The target is a META domain-containing protein from a Flavobacteriales bacterium, and the stretch modelled here may be only one domain of it.

Target sequence: MKTTSIALLLLITLTANKCVNKAGPDLAAMKEKKWVVETLNGLRPELPDGAERPWLKLAGDQLQGFGGCNSLMGSYVLDGEKLSFSGIGSTKKYCEGIQPTENAVKEMLGKVDSFKLDGDQLRLLGSGKELAALRGE

The binding site combines the faces of several strands (W55, Q62, Q64, S71, M73, G74, S75 and S86) with a loop from G87 to Y94. It offers a greasy spot at M73, a run of small residues with exposed backbone, and two positive charges at K92 and K93. The binder is a 64-residue minibinder. Its loop, residues 8 to 14, runs along the target's loop, while its first helix lies over the strands. Every structure and every outcome described here is a computed estimate, not a measurement, and only experiments could confirm it.

The starting design is the first baseline: GPPPSPEDVAIEFDTDDLAYQIKMVLPYIQYRRENSTSPYLEYEVELLRAQVRRLERKKAARQQ

In silico complex, binder last:
């Protein structure tokens, strides 16, 4: 009876440790970091020389970002590997040579439903496809 | 050509909740001021501040 109790406790602690160690990606590493867009739909965005590249940041409970020309902001929900954006707002100025990239960023934000995080690389996924790859700064 | 006046640049959201919109813009202004090296930073900040004033006026008008 005493040896059976010890084995049960070890099984419980091993299960608890595994669950804790598998608590998903380190969401703290994902939050409060500037994620600069490297690719959209597998292609590097074409931007004028010296243009600030698009980026996203999960700042507290809010999405902050930049589409290449306009400020982006909104809300996100992050649960395990699930990620979605909503309530997106954007300033509406025109920047020659940047609008296709910015439109692609906005479209991507509307389609994201999950992510993969590997060190300083963040991949945003939608409907089983990689929509964007971003690099942490 | 010259950049548009800050008051002439709209901000548009997927939602019509004006309190939500203001809540999103204010922390963004703070982030840009603290973390941007853009030579256009003060223009961008003034643009966003003008939008907050516009949203506050819209919110006040709806409460009449």
């Amino acid at each position: 009876m005493k040896t059976t109790s010890i084995a049960l406790l070890l099984l419980i602690t091993l299960t608890a440790n595994k669950c804790v160690n598998k608590a998903g990606p380190d969401l703290a590493a994902m939050k409060e970091k500037k994620w600069v867009v490297e690719t959209l739909n597998g292609l590097r965005p074409e931007l004028p020389d010296g243009a600030e590249r698009p980026w996203l940041k999960l700042a507290g409970d809010q999405l902050q970002g930049f589409g290449g020309c306009n400020s982006l902001m909104g809300s996100y929900v992050l649960d395990g590997e699930k990620l979605s954006f909503s309530g997106i707002g954007s300033t509406k100025k025109y920047c020659e040579g940047i609008q296709p990239t910015e439109n692609a960023v906005k479209e991507m934000l509307g389609k994201v439903d999950s992510f993969k995080l590997d060190g300083d690389q963040l991949r945003l996924l939608g409907s089983g496809k990689e929509l964007a790859a971003l690099r942490g700064e | 050509g010259p950049p548009p006046s800050p008051e002439d640049v709209a901000i548009e959201f997927d939602t019509d909740d004006l309190a939500y919109q203001i809540k999103m813009v204010l922390p963004y202004i703070q982030y840009r001021r603290e973390n941007s090296t853009s030579p256009y930073l003060e223009y961008e900040v003034e643009l966003l501040r003008a939008q907050v004033r516009r949203l506050e006026r819209k919110k006040a008008a709806r409460q009449q």

Is I11V together with Y28P an upgrade?

Result: No, a large predicted downgrade, so the baseline stays. In the binder's loop, V11 keeps I11's packing against the target's M73 and T91. In the first helix, Y28 packs on Q64, G65, S71 and M73 and hydrogen-bonds to S71 and the backbone of G65; P28 hardly meets M73. Proline also tends to disrupt helices, which may be why neighbours K23, M24 and V25 lose contacts, though the pair isn't separated.

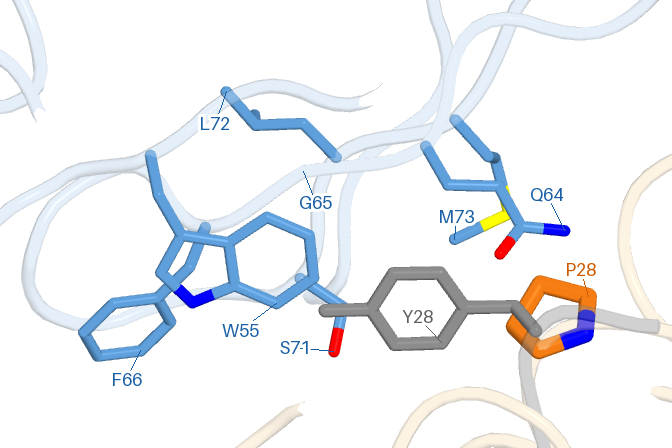
Close-up of Y28P, with the old side chain gray, the new one orange and target residues blue, including Q64, G65, S71 and M73. In every panel, a dashed line is a polar contact in that particular model; some don't hold up in repeat predictions, and the text doesn't count them.

We are deciding which designs to keep, so should the variant carrying Y28A and L47F bind the target worse than the baseline?

Result: Yes, far worse by prediction, and it is set aside. On the second helix, F47 still packs on the target's T91, as L47 does. On the first, A28 is too small to replace Y28's packing and hydrogen bonds, and only grazes Q64 and M73. The loop also loses A10's backbone pairing with K92. Losing the large polar ring is a plausible cause, but the substitutions are made together.

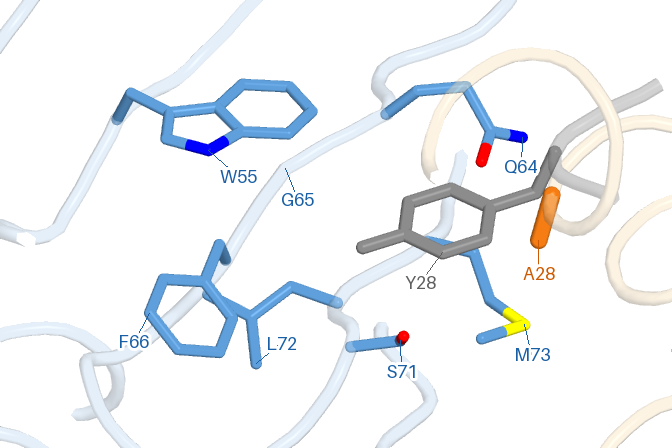
Close-up of Y28A, with the target's Q64, G65, S71 and M73 among the residues drawn.

Is it true that A10M would leave binding to the target unaffected?

Result: No, predicted binding rises, and A10M joins the baseline. A10 sits in the binder's loop, where its backbone pairs with that of the target's K92. M10 loses that bond and makes only marginal contact with S90 and T91. Nearby, D8 now packs on K93, and I11 shifts from T91 to G89 and S90. The gain may come from this resettling of the loop, but the contacts don't settle it.

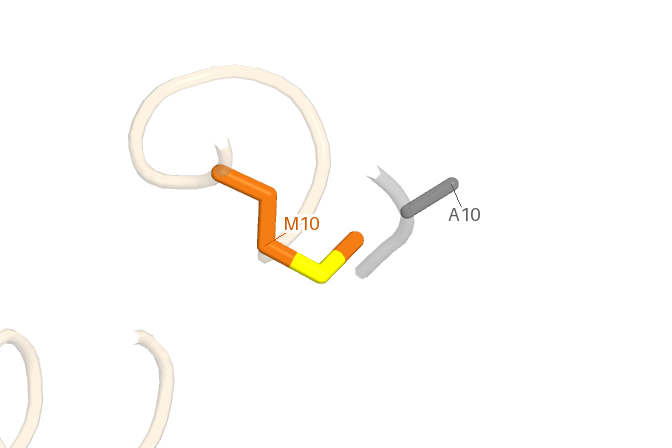
Close-up of A10M, with the old binder laid onto the new pose and no target residue near enough to be drawn.

Does combining E12D with Y31A compromise binding relative to the baseline?

Result: Yes, the model expects weaker binding, and the baseline stands. In the loop, D12 keeps all of E12's listed contacts: backbone pairing with the target's S90 and packing on K92. In the first helix, Y31 packs on Q64, while A31 has no steady contact. The lost ring is the visible difference, but this variant can't exclude a cost from the shorter acid.

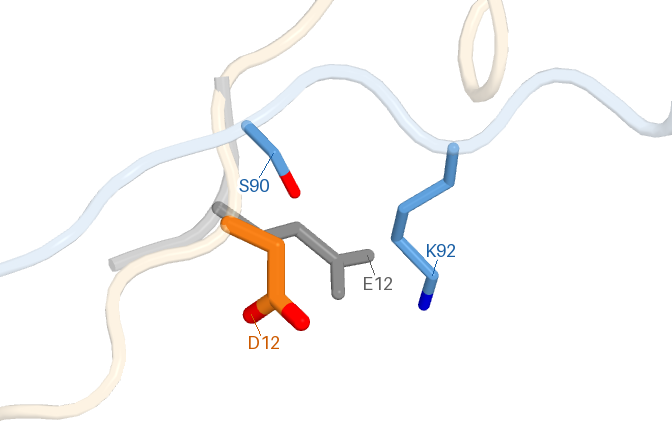
Close-up of E12D beside the target's S90 and K92.

If we introduced F13D, should we expect the binder to improve?

Result: No, expect a steep decline; the baseline is kept. F13, in the loop, packs on the target's M73 and G89. D13 only skims I88 and G89, and its neighbour D14 loses its hydrogen bonds to I88 and its packing on G87. A small charged group is likely a poor substitute for an aromatic ring beside greasy M73.

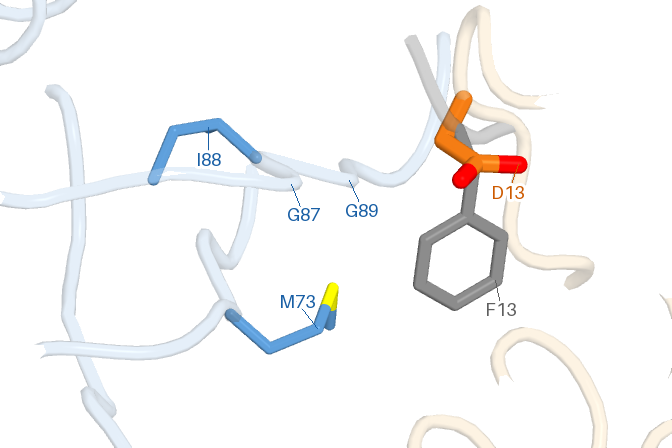
Close-up of F13D, with the target's M73, G87, I88 and G89 drawn.

What's the verdict on E12R plus D14F?

Result: Unfavourable, with much weaker binding predicted, so neither is carried forward. Both positions are in the loop. R12 keeps E12's backbone pairing with the target's S90 and its packing on K92, though it puts a positive charge beside another. D14 packs on G87 and I88 and bonds to I88 through both backbone and side chain; F14 keeps only packing on I88. Either change could contribute, and their shares are unknown.

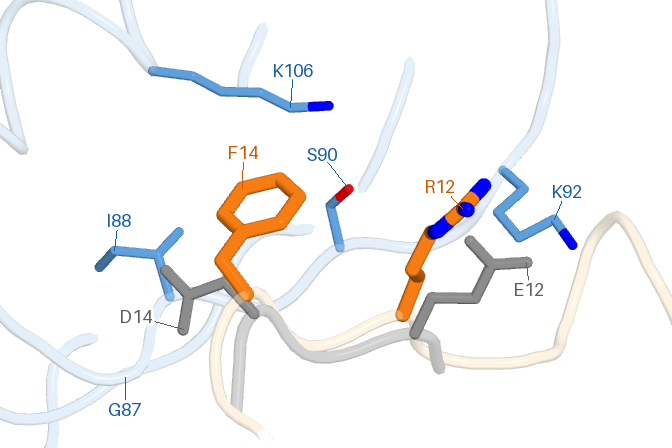
Close-up of E12R and D14F, with the target's G87, I88, S90, K92 and K106 drawn.

Is D14E an upgrade?

Result: No, more of a sidegrade by prediction, and the baseline is unchanged. E14 still packs on the target's G87 and I88 and keeps the backbone pairing with I88. What goes is the side chain's own hydrogen bond to I88's backbone. The longer acid keeps the same charge and most of the contacts, which probably explains the level result.

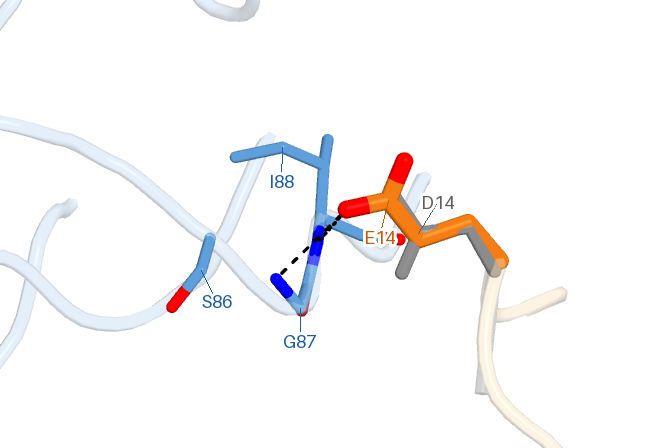
Close-up of D14E beside the target's S86, G87 and I88.

Should the M10Y variant bind the target worse than the baseline?

Result: No, about the same, according to the model; M10 stays. At this loop position M10 only brushes the target's S90 and T91, and Y10 does likewise while also grazing K92. With so little contact either way, the side chain's identity may matter little here once it is larger than alanine.

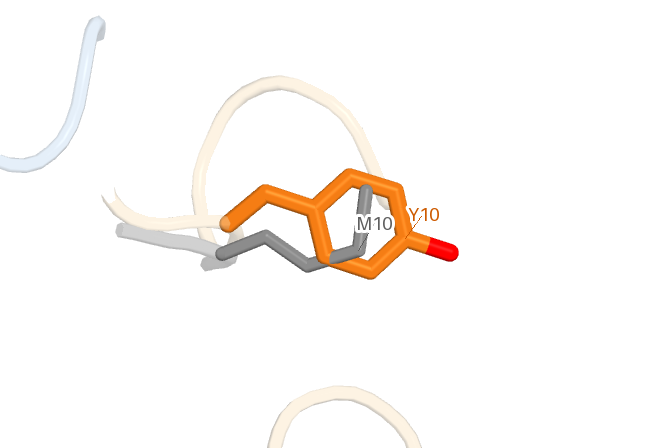
Close-up of M10Y, where no target residue is near enough to be drawn.

Is it true that F13N would leave binding unaffected?

Result: No, predicted binding drops sharply, and F13 is retained. N13 gives up the packing on the target's M73 and G89 for a hydrogen bond to the backbone of G87. Elsewhere, K23 gains a salt bridge with D61, yet D14 loses its backbone pairing with I88. Small and polar, asparagine probably can't make up for the lost ring.

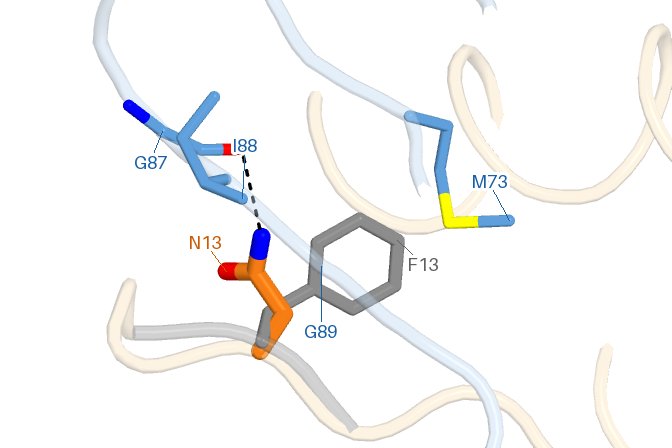
Close-up of F13N, with the target's M73, G87, I88 and G89 drawn.

Does D8S compromise binding relative to the baseline?

Result: No, it is predicted to match it, and D8 remains. Near the start of the loop, S8 packs on the target's K93 just as D8 does, and neighbouring E7 gains a backbone pairing with K92. A negative charge facing K93 sounds useful, but the level result suggests it isn't essential here.

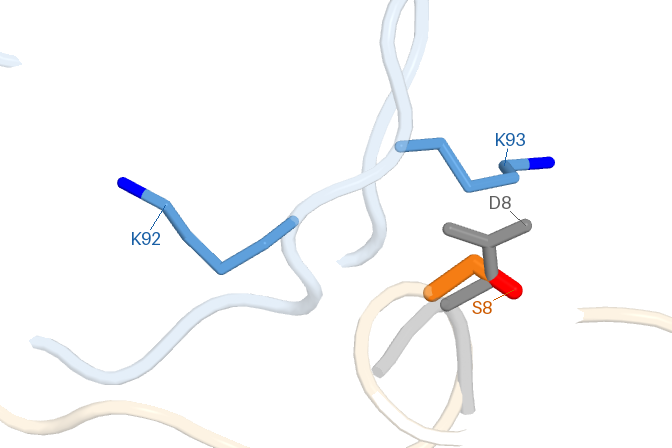
Close-up of D8S beside the target's K92 and K93.

If we introduced I11L, should we expect the binder to improve?

Result: No, expect no meaningful change, so the baseline holds. In the loop, I11 packs on the target's M73, G89 and S90; L11 keeps M73 and S90 but leaves G89. The two side chains are similar in size and greasiness, which likely accounts for the tie.

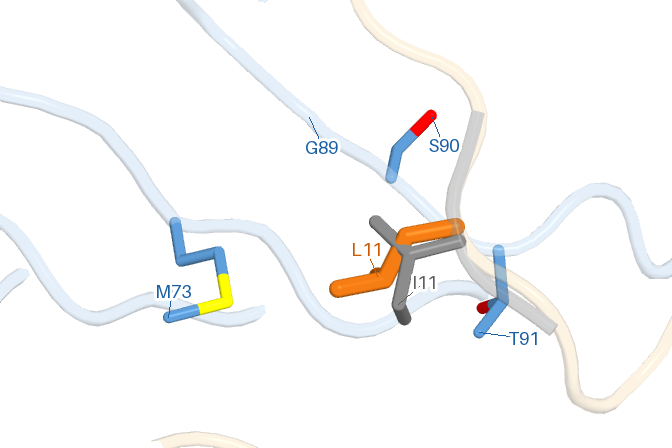
Close-up of I11L, with the target's M73, G89, S90 and T91 drawn.

What's the verdict on F13L?

Result: Unfavourable, with weaker binding predicted; F13 stays. L13 still packs on the target's G89 but loses M73. Around it, I11 lets go of G89 and S90, and D14 of G87. Leucine is greasy but smaller than phenylalanine and has no ring, so it may fill the space beside M73 less well.

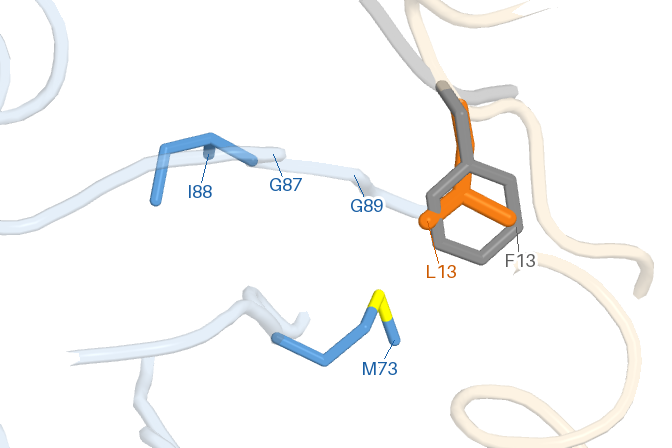
Close-up of F13L, with the target's M73, G87, I88 and G89 drawn.

Is the pairing of M10R with I11P an upgrade?

Result: No, a sidegrade in the model's view, and neither is adopted. In the loop, R10 only grazes the target's S90 and T91, as M10 does. P11 keeps I11's packing on M73 but drops G89 and S90. The contact at M73 may be the part of I11 that counts, though a paired test can't show whether one substitution offsets the other.

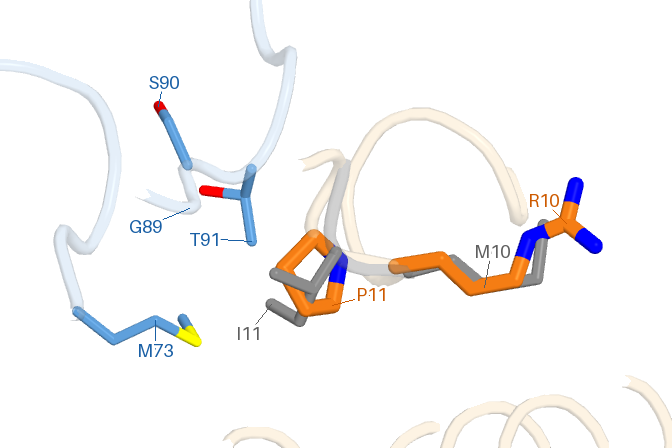
Close-up of I11P and M10R, with the target's M73, G89, S90 and T91 drawn.

Should the M24Y variant bind the target worse than the baseline?

Result: Yes, worse by prediction, so M24 is kept. M24, on the first helix, packs on the target's Q62, M73 and G74. Y24 keeps all three and adds a hydrogen bond to S75. The contacts therefore don't explain the drop; a bulkier, stiffer ring may simply fit less comfortably.

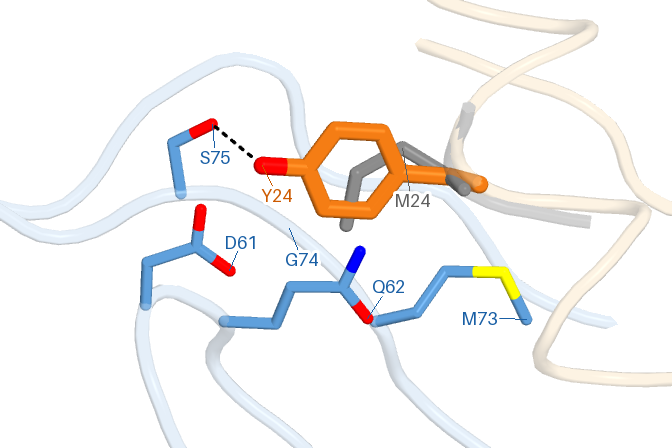
Close-up of M24Y, with the target's D61, Q62, M73, G74 and S75 drawn.

Is it true that E12M and M24K together would leave binding unaffected?

Result: No, binding is expected to drop, and the baseline stays. In the loop, M12 keeps E12's backbone pairing with the target's S90 and its packing on K92, but loses the negative charge. On the helix, K24 keeps M24's packing and adds hydrogen bonds to S75 and the backbone of G74. Listed contacts are thus kept or gained, and the decline isn't explained by them.

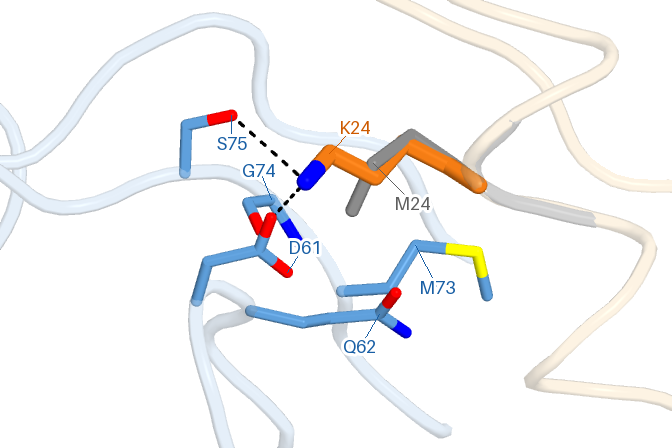
Close-up of M24K, with the target's D61, Q62, M73, G74 and S75 drawn.

Does the combination of D8E and P27A compromise binding relative to the baseline?

Result: No, it's a predicted improvement, and both substitutions enter the baseline. In the loop, E8 still packs on the target's K93 and adds a backbone pairing with K92. On the first helix, A27 grazes Q62 just as P27 does. I11 and Y28 both now pack on T91. Alanine suits a helix better than proline, so either change could help, and the gain belongs to the pair.

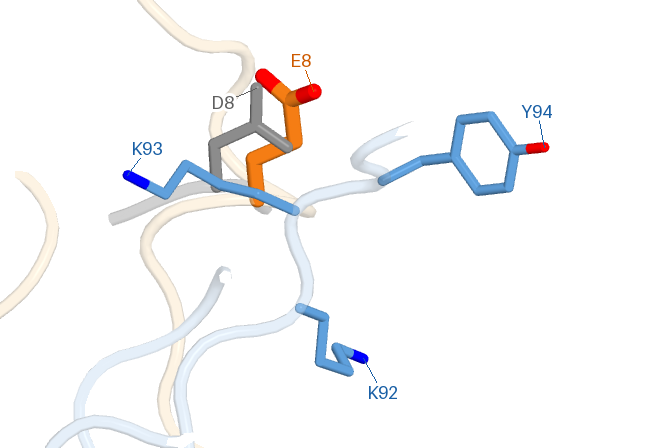
Close-up of D8E beside the target's K92, K93 and Y94.

If we introduced Y28T, should we expect the binder to improve?

Result: No, expect no meaningful change; Y28 stays. Here Y28 hydrogen-bonds to the target's S71 and packs on S71, M73 and T91. T28 swaps all that for a hydrogen bond to Q64. F13 loses M73 and I11 loses T91, while Y31 gains packing and a hydrogen bond at K57. These new polar contacts may offset the losses.

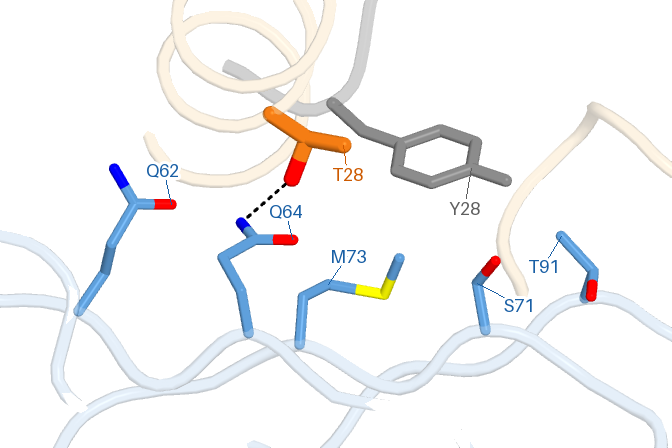
Close-up of Y28T, with the target's Q62, Q64, S71, M73 and T91 drawn.

The best design overall is therefore the start plus A10M, D8E and P27A, and it is predicted to bind far better than the start: GPPPSPEEVMIEFDTDDLAYQIKMVLAYIQYRRENSTSPYLEYEVELLRAQVRRLERKKAARQQ

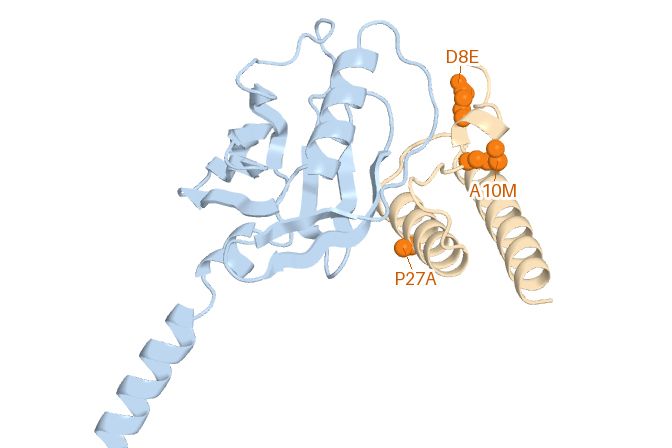
The whole final complex, with the target pale blue, the binder pale orange and the side chains that differ from the start shown as orange spheres.

What does this target want from a binder? The predictions favor an aromatic ring at position 13, against M73 and G89: leucine there is worse, and aspartate or asparagine far worse. Next to it, position 14 suits an acid that pairs with I88. Glutamate does as well as aspartate, while phenylalanine fares badly, though only tested alongside E12R. Position 11 accepts isoleucine or leucine over M73. Position 10 seems to prefer something larger than alanine, with little sign of which.

At position 8, glutamate near K92 and K93 is favored, but only as part of a pair with P27A, and serine matches aspartate. Keeping E12 is prudent, since every variant that changes it scores worse, but never on its own. On the helix, M24 is best left greasy and flexible: tyrosine is worse, and so is lysine, paired with E12M. Y31 is worth keeping, with the same caution about pairing. Position 28 is less clear-cut: proline and alanine accompany large losses, yet threonine holds level in a later baseline, so a side chain able to hydrogen-bond looks safer there. Above all, avoid small polar or charged groups facing M73, and be wary of counting contacts alone, because added hydrogen bonds don't rescue the changes at M24.